Scientist: How can a nanobody grip a site where loops mix charged side chains, greasy ones and exposed backbone? The target is an HTH asnC-type domain-containing protein from Candidatus Thorarchaeota.

Target: MAKKHRPVAADEIDLKILEMLQEDSKLGIQTIAERIGKGISTVHARVKSLEDRGFIKKWCAILNPELLDRSTLALIFVTIRYRVPGKDEILSQKQFCEEISKHPFVQEVFVLGGQYDVFLKVRTKDTAEMNRFITEFLRELPAVDRTLTMFVMDSYLESLALGHLSGTP

Starting nanobody: ELQLVESGGGLVQAGGSLTVSCAASGRSISDYIMGWSRQAPGKERELVAVINPYGNEDYADTVKGRFTISRDNAKNTLYLQMNSLKPEDTAMYYCAALDFRNSDKSYWGQGTQVTVSG

Colleague: All structures and binding effects here are a model's presumably reasonable guesses, not measurements. Each design is compared with the baseline, the best so far. Mutated positions are the binder's, and the residues they touch are the target's.

Scientist: Good or bad for binding: I to V at position 33, Y to R at 54, F to L at 100 and R to V at 101? I33 touches Y82, I90 and S92, Y54 touches G113 and G114, F100 meets Q93, and R101 has no steady partner.

Colleague: Bad, by prediction. No reliable pose emerges, so the cause is unclear.

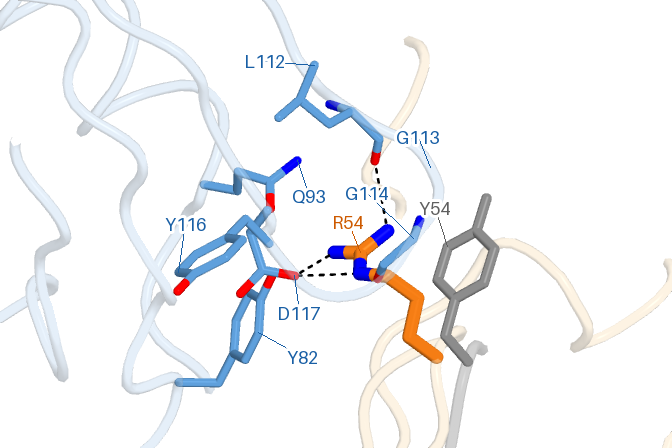
Y to R at position 54 near target G113 and G114, with the old side chain gray, the new orange and the target blue. The close-ups each come from a single predicted structure, whose polar contacts are dashed; some don't hold up in repeat predictions, and the text doesn't count them.

Scientist: How would N to R at position 56 fare? This CDR2 asparagine only grazes G114, Q115 and D117.

Colleague: Likely better, and it becomes the baseline. R56 forms a salt bridge with D117 and a hydrogen bond to the I80 backbone. Its reach and positive charge probably suit both.

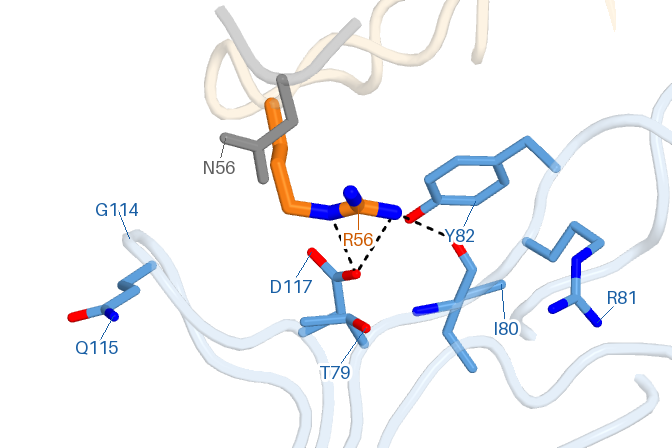
N to R at position 56, near target I80 and D117.

Scientist: Is affinity gained or lost with I to Y at position 33 and R to W at 101? I33 rests on Y82 and I90; R101's backbone now bonds to K94.

Colleague: A large loss is predicted, with no dependable pose. Either ring might crowd the interface.

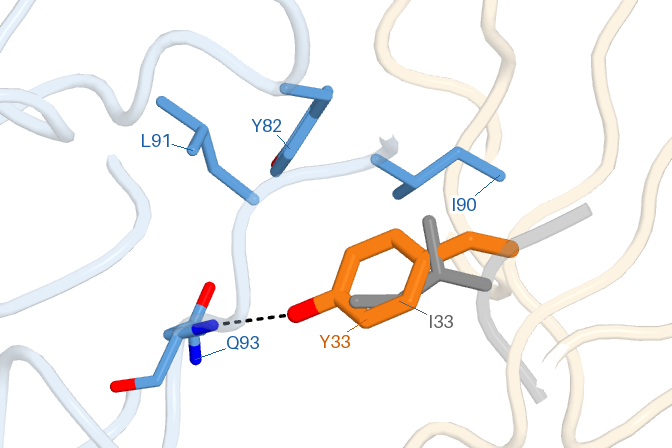
I to Y at position 33, near target Y82 and I90.

Scientist: Good or bad: N to Y at position 52 and Y to E at 59? In CDR2, N52 hydrogen-bonds to Y82 and D117, and Y59's backbone to R83.

Colleague: Very bad, the model suggests. Placement is uncertain, and neither mutation can be singled out.

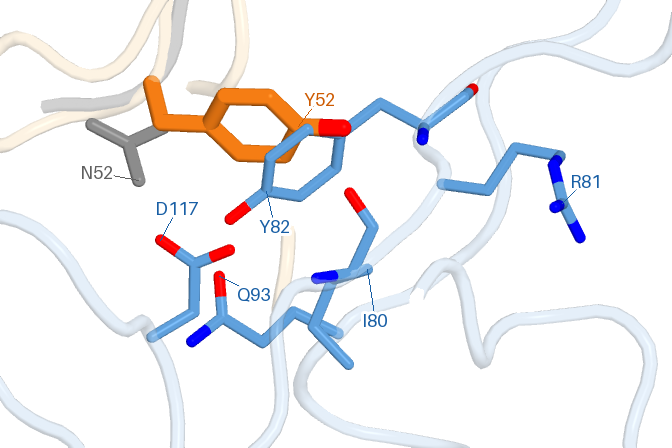
N to Y at position 52, laid onto the earlier pose near target Y82 and D117.

Scientist: How would R to M at position 56 do, replacing the partner of I80 and D117?

Colleague: Likely far worse, without a settled pose. Methionine is long but neutral, so length alone seems insufficient.

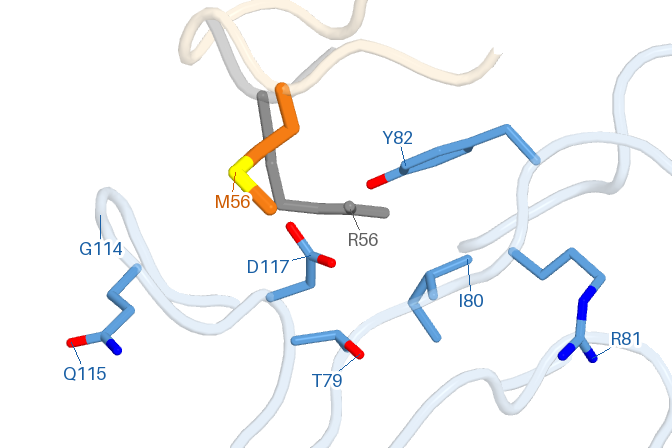
R to M at position 56, near target I80 and D117.

Scientist: Does D to Y at position 58 gain or lose affinity? This CDR2 aspartate salt-bridges R83.

Colleague: It is predicted to lose heavily. The geometry is unresolved, but tyrosine cannot supply the negative charge that R83 presumably favors.

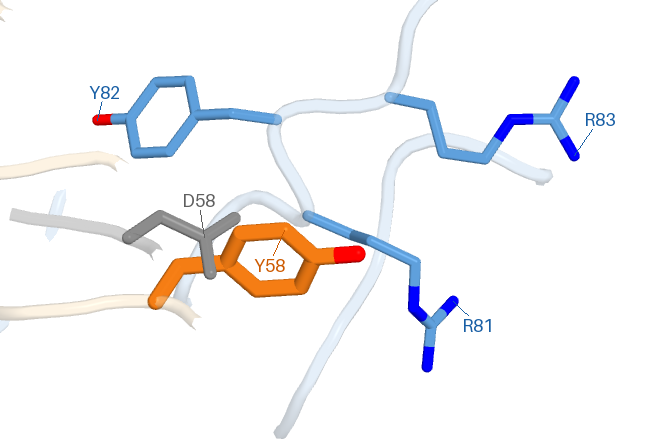
D to Y at position 58, near target R83.

Scientist: Good or bad: R to A at position 56, Y to F at 59, L to I at 98 and N to L at 102? R56 holds I80 and D117, Y59 meets R83, L98 touches I90 and S92, and N102 brushes K94.

Colleague: Very bad, as modelled, with no clear docking. Losing the arginine is a plausible contributor.

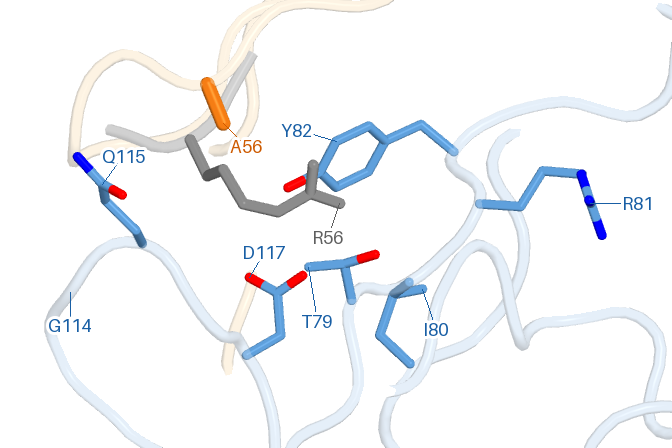
R to A at position 56, near target I80 and D117.

Scientist: How would I to S at position 33, Y to I at 54, R to V at 56 and R to S at 101 fare? Their partners include Y82, G113, D117 and K94, respectively.

Colleague: Likely far worse. No pose is trustworthy, though smaller side chains probably sacrifice packing along with the salt bridge.

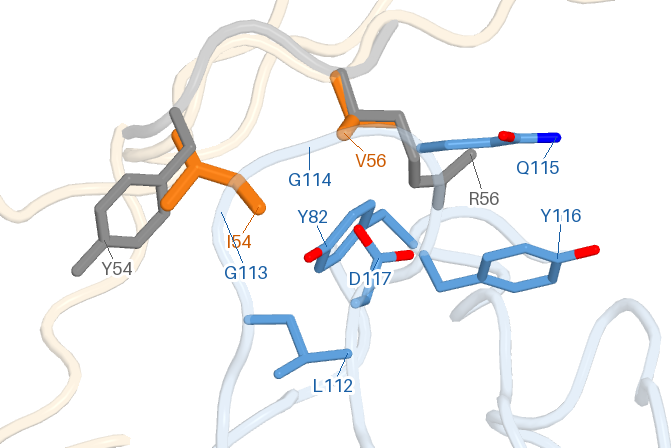
R to V at position 56 and Y to I at 54, laid onto the earlier pose near target G113 and D117.

Scientist: Does S to Q at position 106 gain or lose affinity? This CDR3 serine has no consistent contact.

Colleague: It gains predicted affinity and is carried forward. Q106 lies against E89 and I90 and hydrogen-bonds to the I90 backbone, apparently spanning a gap that serine cannot. Nearby, binder D104 replaces S103 in bonding to target S92.

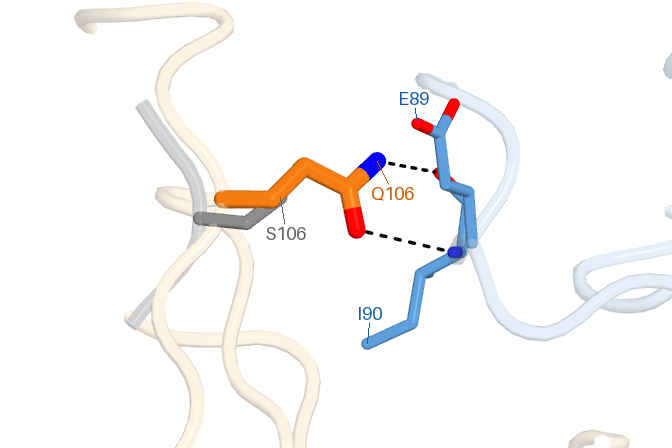
S to Q at position 106, near target E89 and I90.

Scientist: Good or bad: I to W at position 33, V to W at 50, R to F at 56 and R to Y at 101? I33 and V50 touch Y82, R56 pairs with D117, and R101 skims K94.

Colleague: Very bad in the prediction, with no convincing pose. Crowding around target Y82 may compound the lost charge pair.

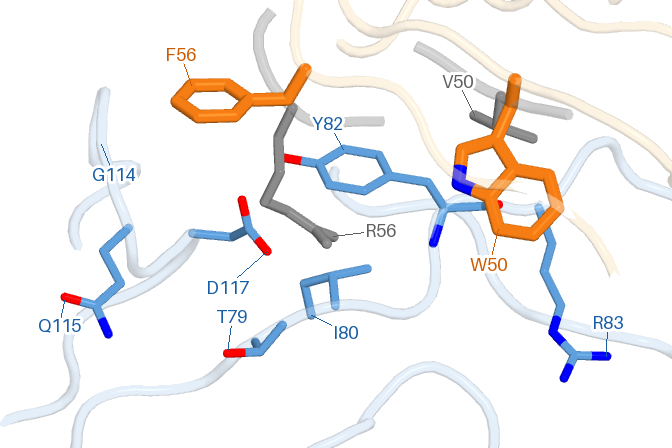
R to F at position 56 and V to W at 50, near target Y82 and D117.

Scientist: How would R to I at position 56 fare alone, given arginine's bonds to I80 and D117?

Colleague: Likely far worse. I56 merely brushes G114 and Q115, and both bonds vanish. A hydrophobic side chain seems unable to serve this polar spot.

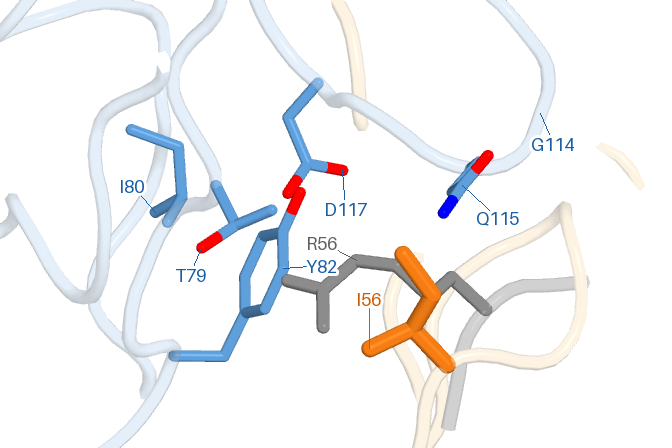
R to I at position 56, near target G114, Q115 and D117.

Scientist: Is affinity gained or lost with L to R at position 98 and F to Y at 100? In CDR3, L98 rests on I90 and S92, and F100 on Q93 and V111.

Colleague: A gain is predicted, and both join the baseline. The packing persists, while R98 hydrogen-bonds to the I90 backbone. Y100 bonds to D117 and the L112 backbone, and through its own backbone to Q93. Adding polar tips while preserving packing probably helps, though their shares are unknown.

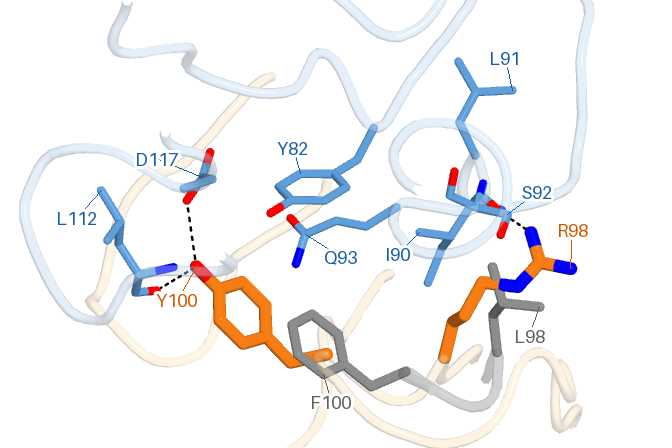
F to Y at position 100 and L to R at 98, near target I90, L112 and D117.

Scientist: Good or bad: N to Y at position 52 alone? N52 now touches Y82 and bonds to D117.

Colleague: Predicted to be very bad. Y52 reaches the I80 backbone but gives up D117, and binder Y100 loses its bonds to Q93, L112 and D117. The larger ring appears to disrupt a shared network.

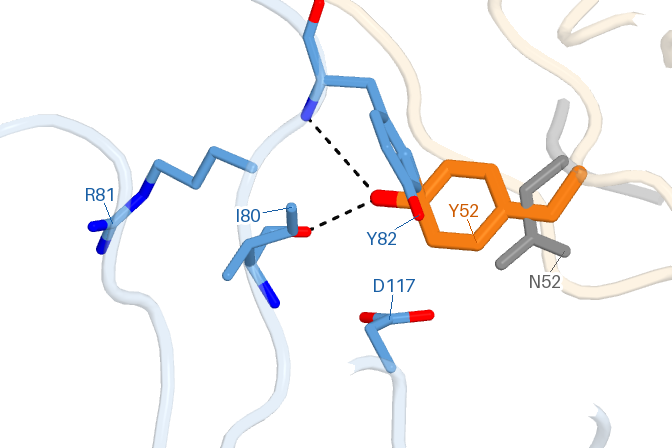
N to Y at position 52, near target I80, Y82 and D117.

Scientist: How would Y to L at position 100 and R to A at 101 do? Y100 bonds to Q93, L112 and D117; R101 grazes V111.

Colleague: Likely worse. L100 only leans on Q93. A101's backbone bonds to K94, presumably too little to replace the tyrosine's bonds.

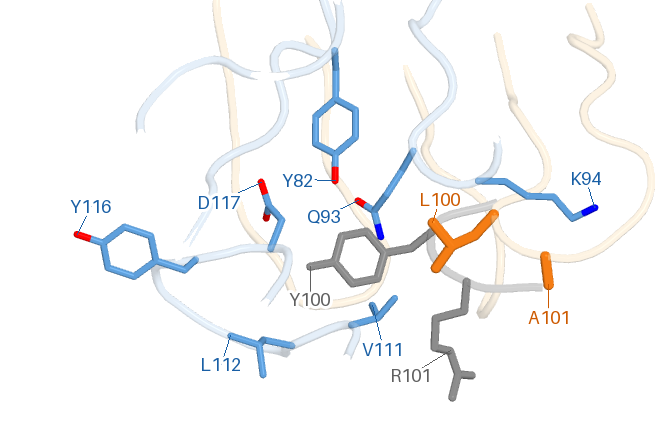
Y to L at position 100 and R to A at 101, near target Q93, K94 and D117.

Scientist: Does affinity rise or fall with I to V at position 33, M to L at 34, R to V at 101 and S to G at 103? In CDR1, I33 sits against Y82 and I90, and M34 skims I90. R101 grazes V111, and S103 grazes K94.

Colleague: Predicted affinity rises, and all four stay. V33 keeps its partners, L34 and V101 remain marginal, and G103's backbone bonds to S92. Binder R98 gains a salt bridge with E89. Glycine may let CDR3 settle closer, but its effect isn't isolated.

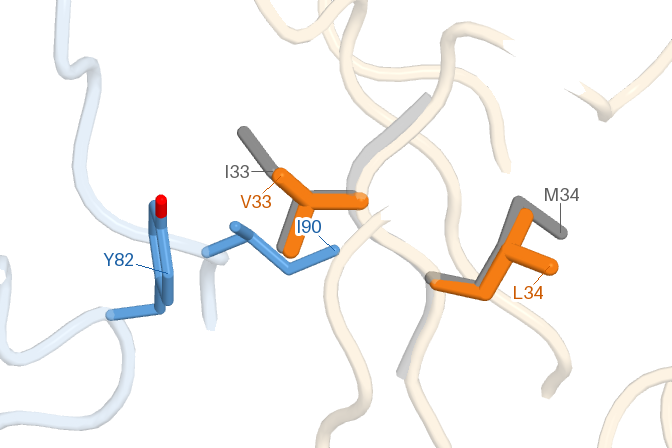
I to V at position 33 and M to L at 34, near target Y82 and I90.

Scientist: Good or bad: L to D at position 34, N to V at 52, A to F at 96 and Q to E at 106? L34 and A96 brush I90, N52 meets Y82 and D117, and Q106 meets E89 and I90.

Colleague: Very bad, by prediction. Without a credible pose, repulsion between binder E106 and target E89 is just one possibility.

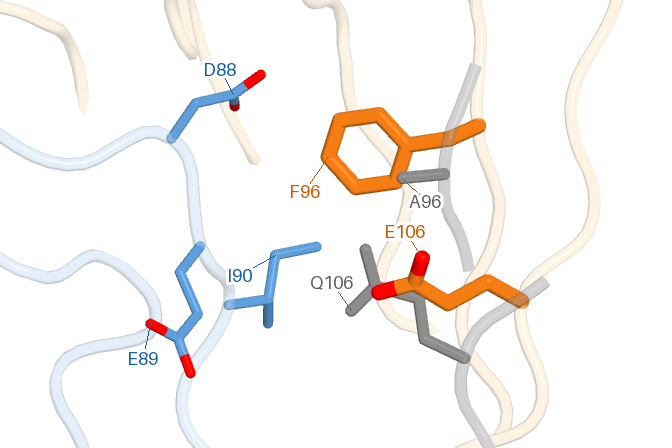
Q to E at position 106 and A to F at 96, near target E89 and I90.

Scientist: How would R to G at position 98 fare? R98 engages E89, I90 and S92.

Colleague: Likely worse. G98 hardly reaches I90, and the missing salt bridge, hydrogen bond and packing probably explain the decline.

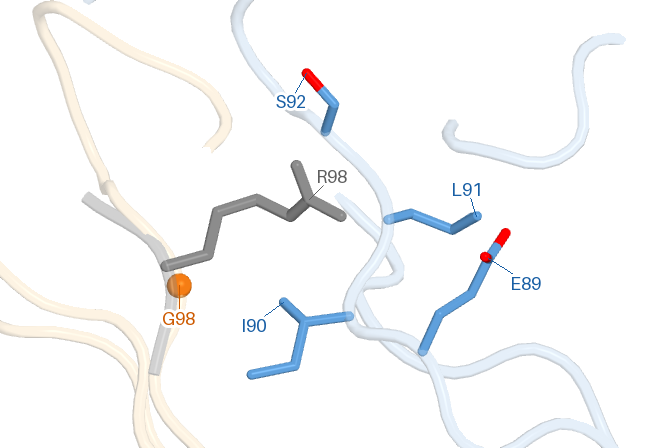
R to G at position 98, near target E89, I90 and S92.

Scientist: Does Y to H at position 100 gain or lose affinity? Y100 contacts Q93, V111, L112 and D117.

Colleague: A loss is expected. H100 bonds to Y82 and Q93 but lets go of the others, seemingly too short to reach them.

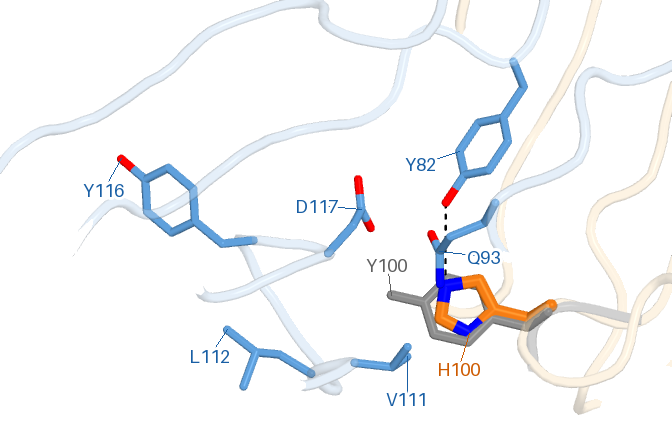
Y to H at position 100, near target Y82, Q93 and D117.

Scientist: Which design is best overall?

Colleague: The one carrying V33, L34, R56, R98, Y100, V101, G103 and Q106. It is predicted to bind far better than the start, with a confidently modelled interface.

Its sequence: ELQLVESGGGLVQAGGSLTVSCAASGRSISDYVLGWSRQAPGKERELVAVINPYGREDYADTVKGRFTISRDNAKNTLYLQMNSLKPEDTAMYYCAARDYVNGDKQYWGQGTQVTVSG

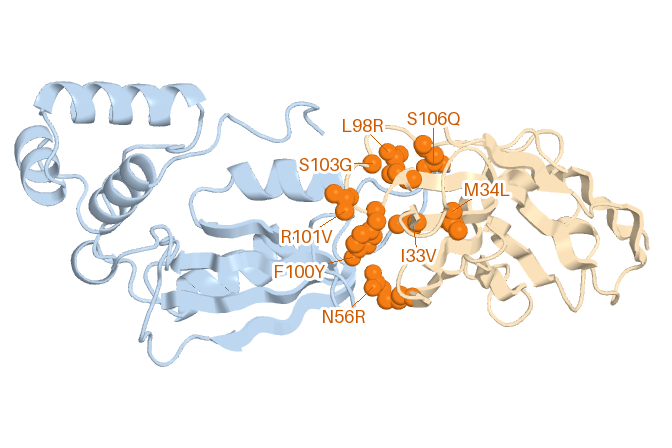
The final complex, with the target pale blue, the binder pale orange and changed side chains as orange spheres.

Scientist: So what does this target want from a binder?

Colleague: The predictions favor surrounding target D117 with hydrogen-bond donors: arginine at binder position 56, compact asparagine at 52 and tyrosine at 100. They favor aspartate at 58 opposite target R83, and long polar side chains, arginine at 98 and glutamine at 106, reaching target E89 and the I90 backbone. Modest hydrophobic residues at 33 and 50 suit target Y82.

They disfavor hydrophobic replacements at 56, tyrosine at 52 or 58, and shorter side chains at 98 or 100. Large aromatics at 33 and 50 and an acid at 106 also look risky, though that evidence comes only from combined mutations.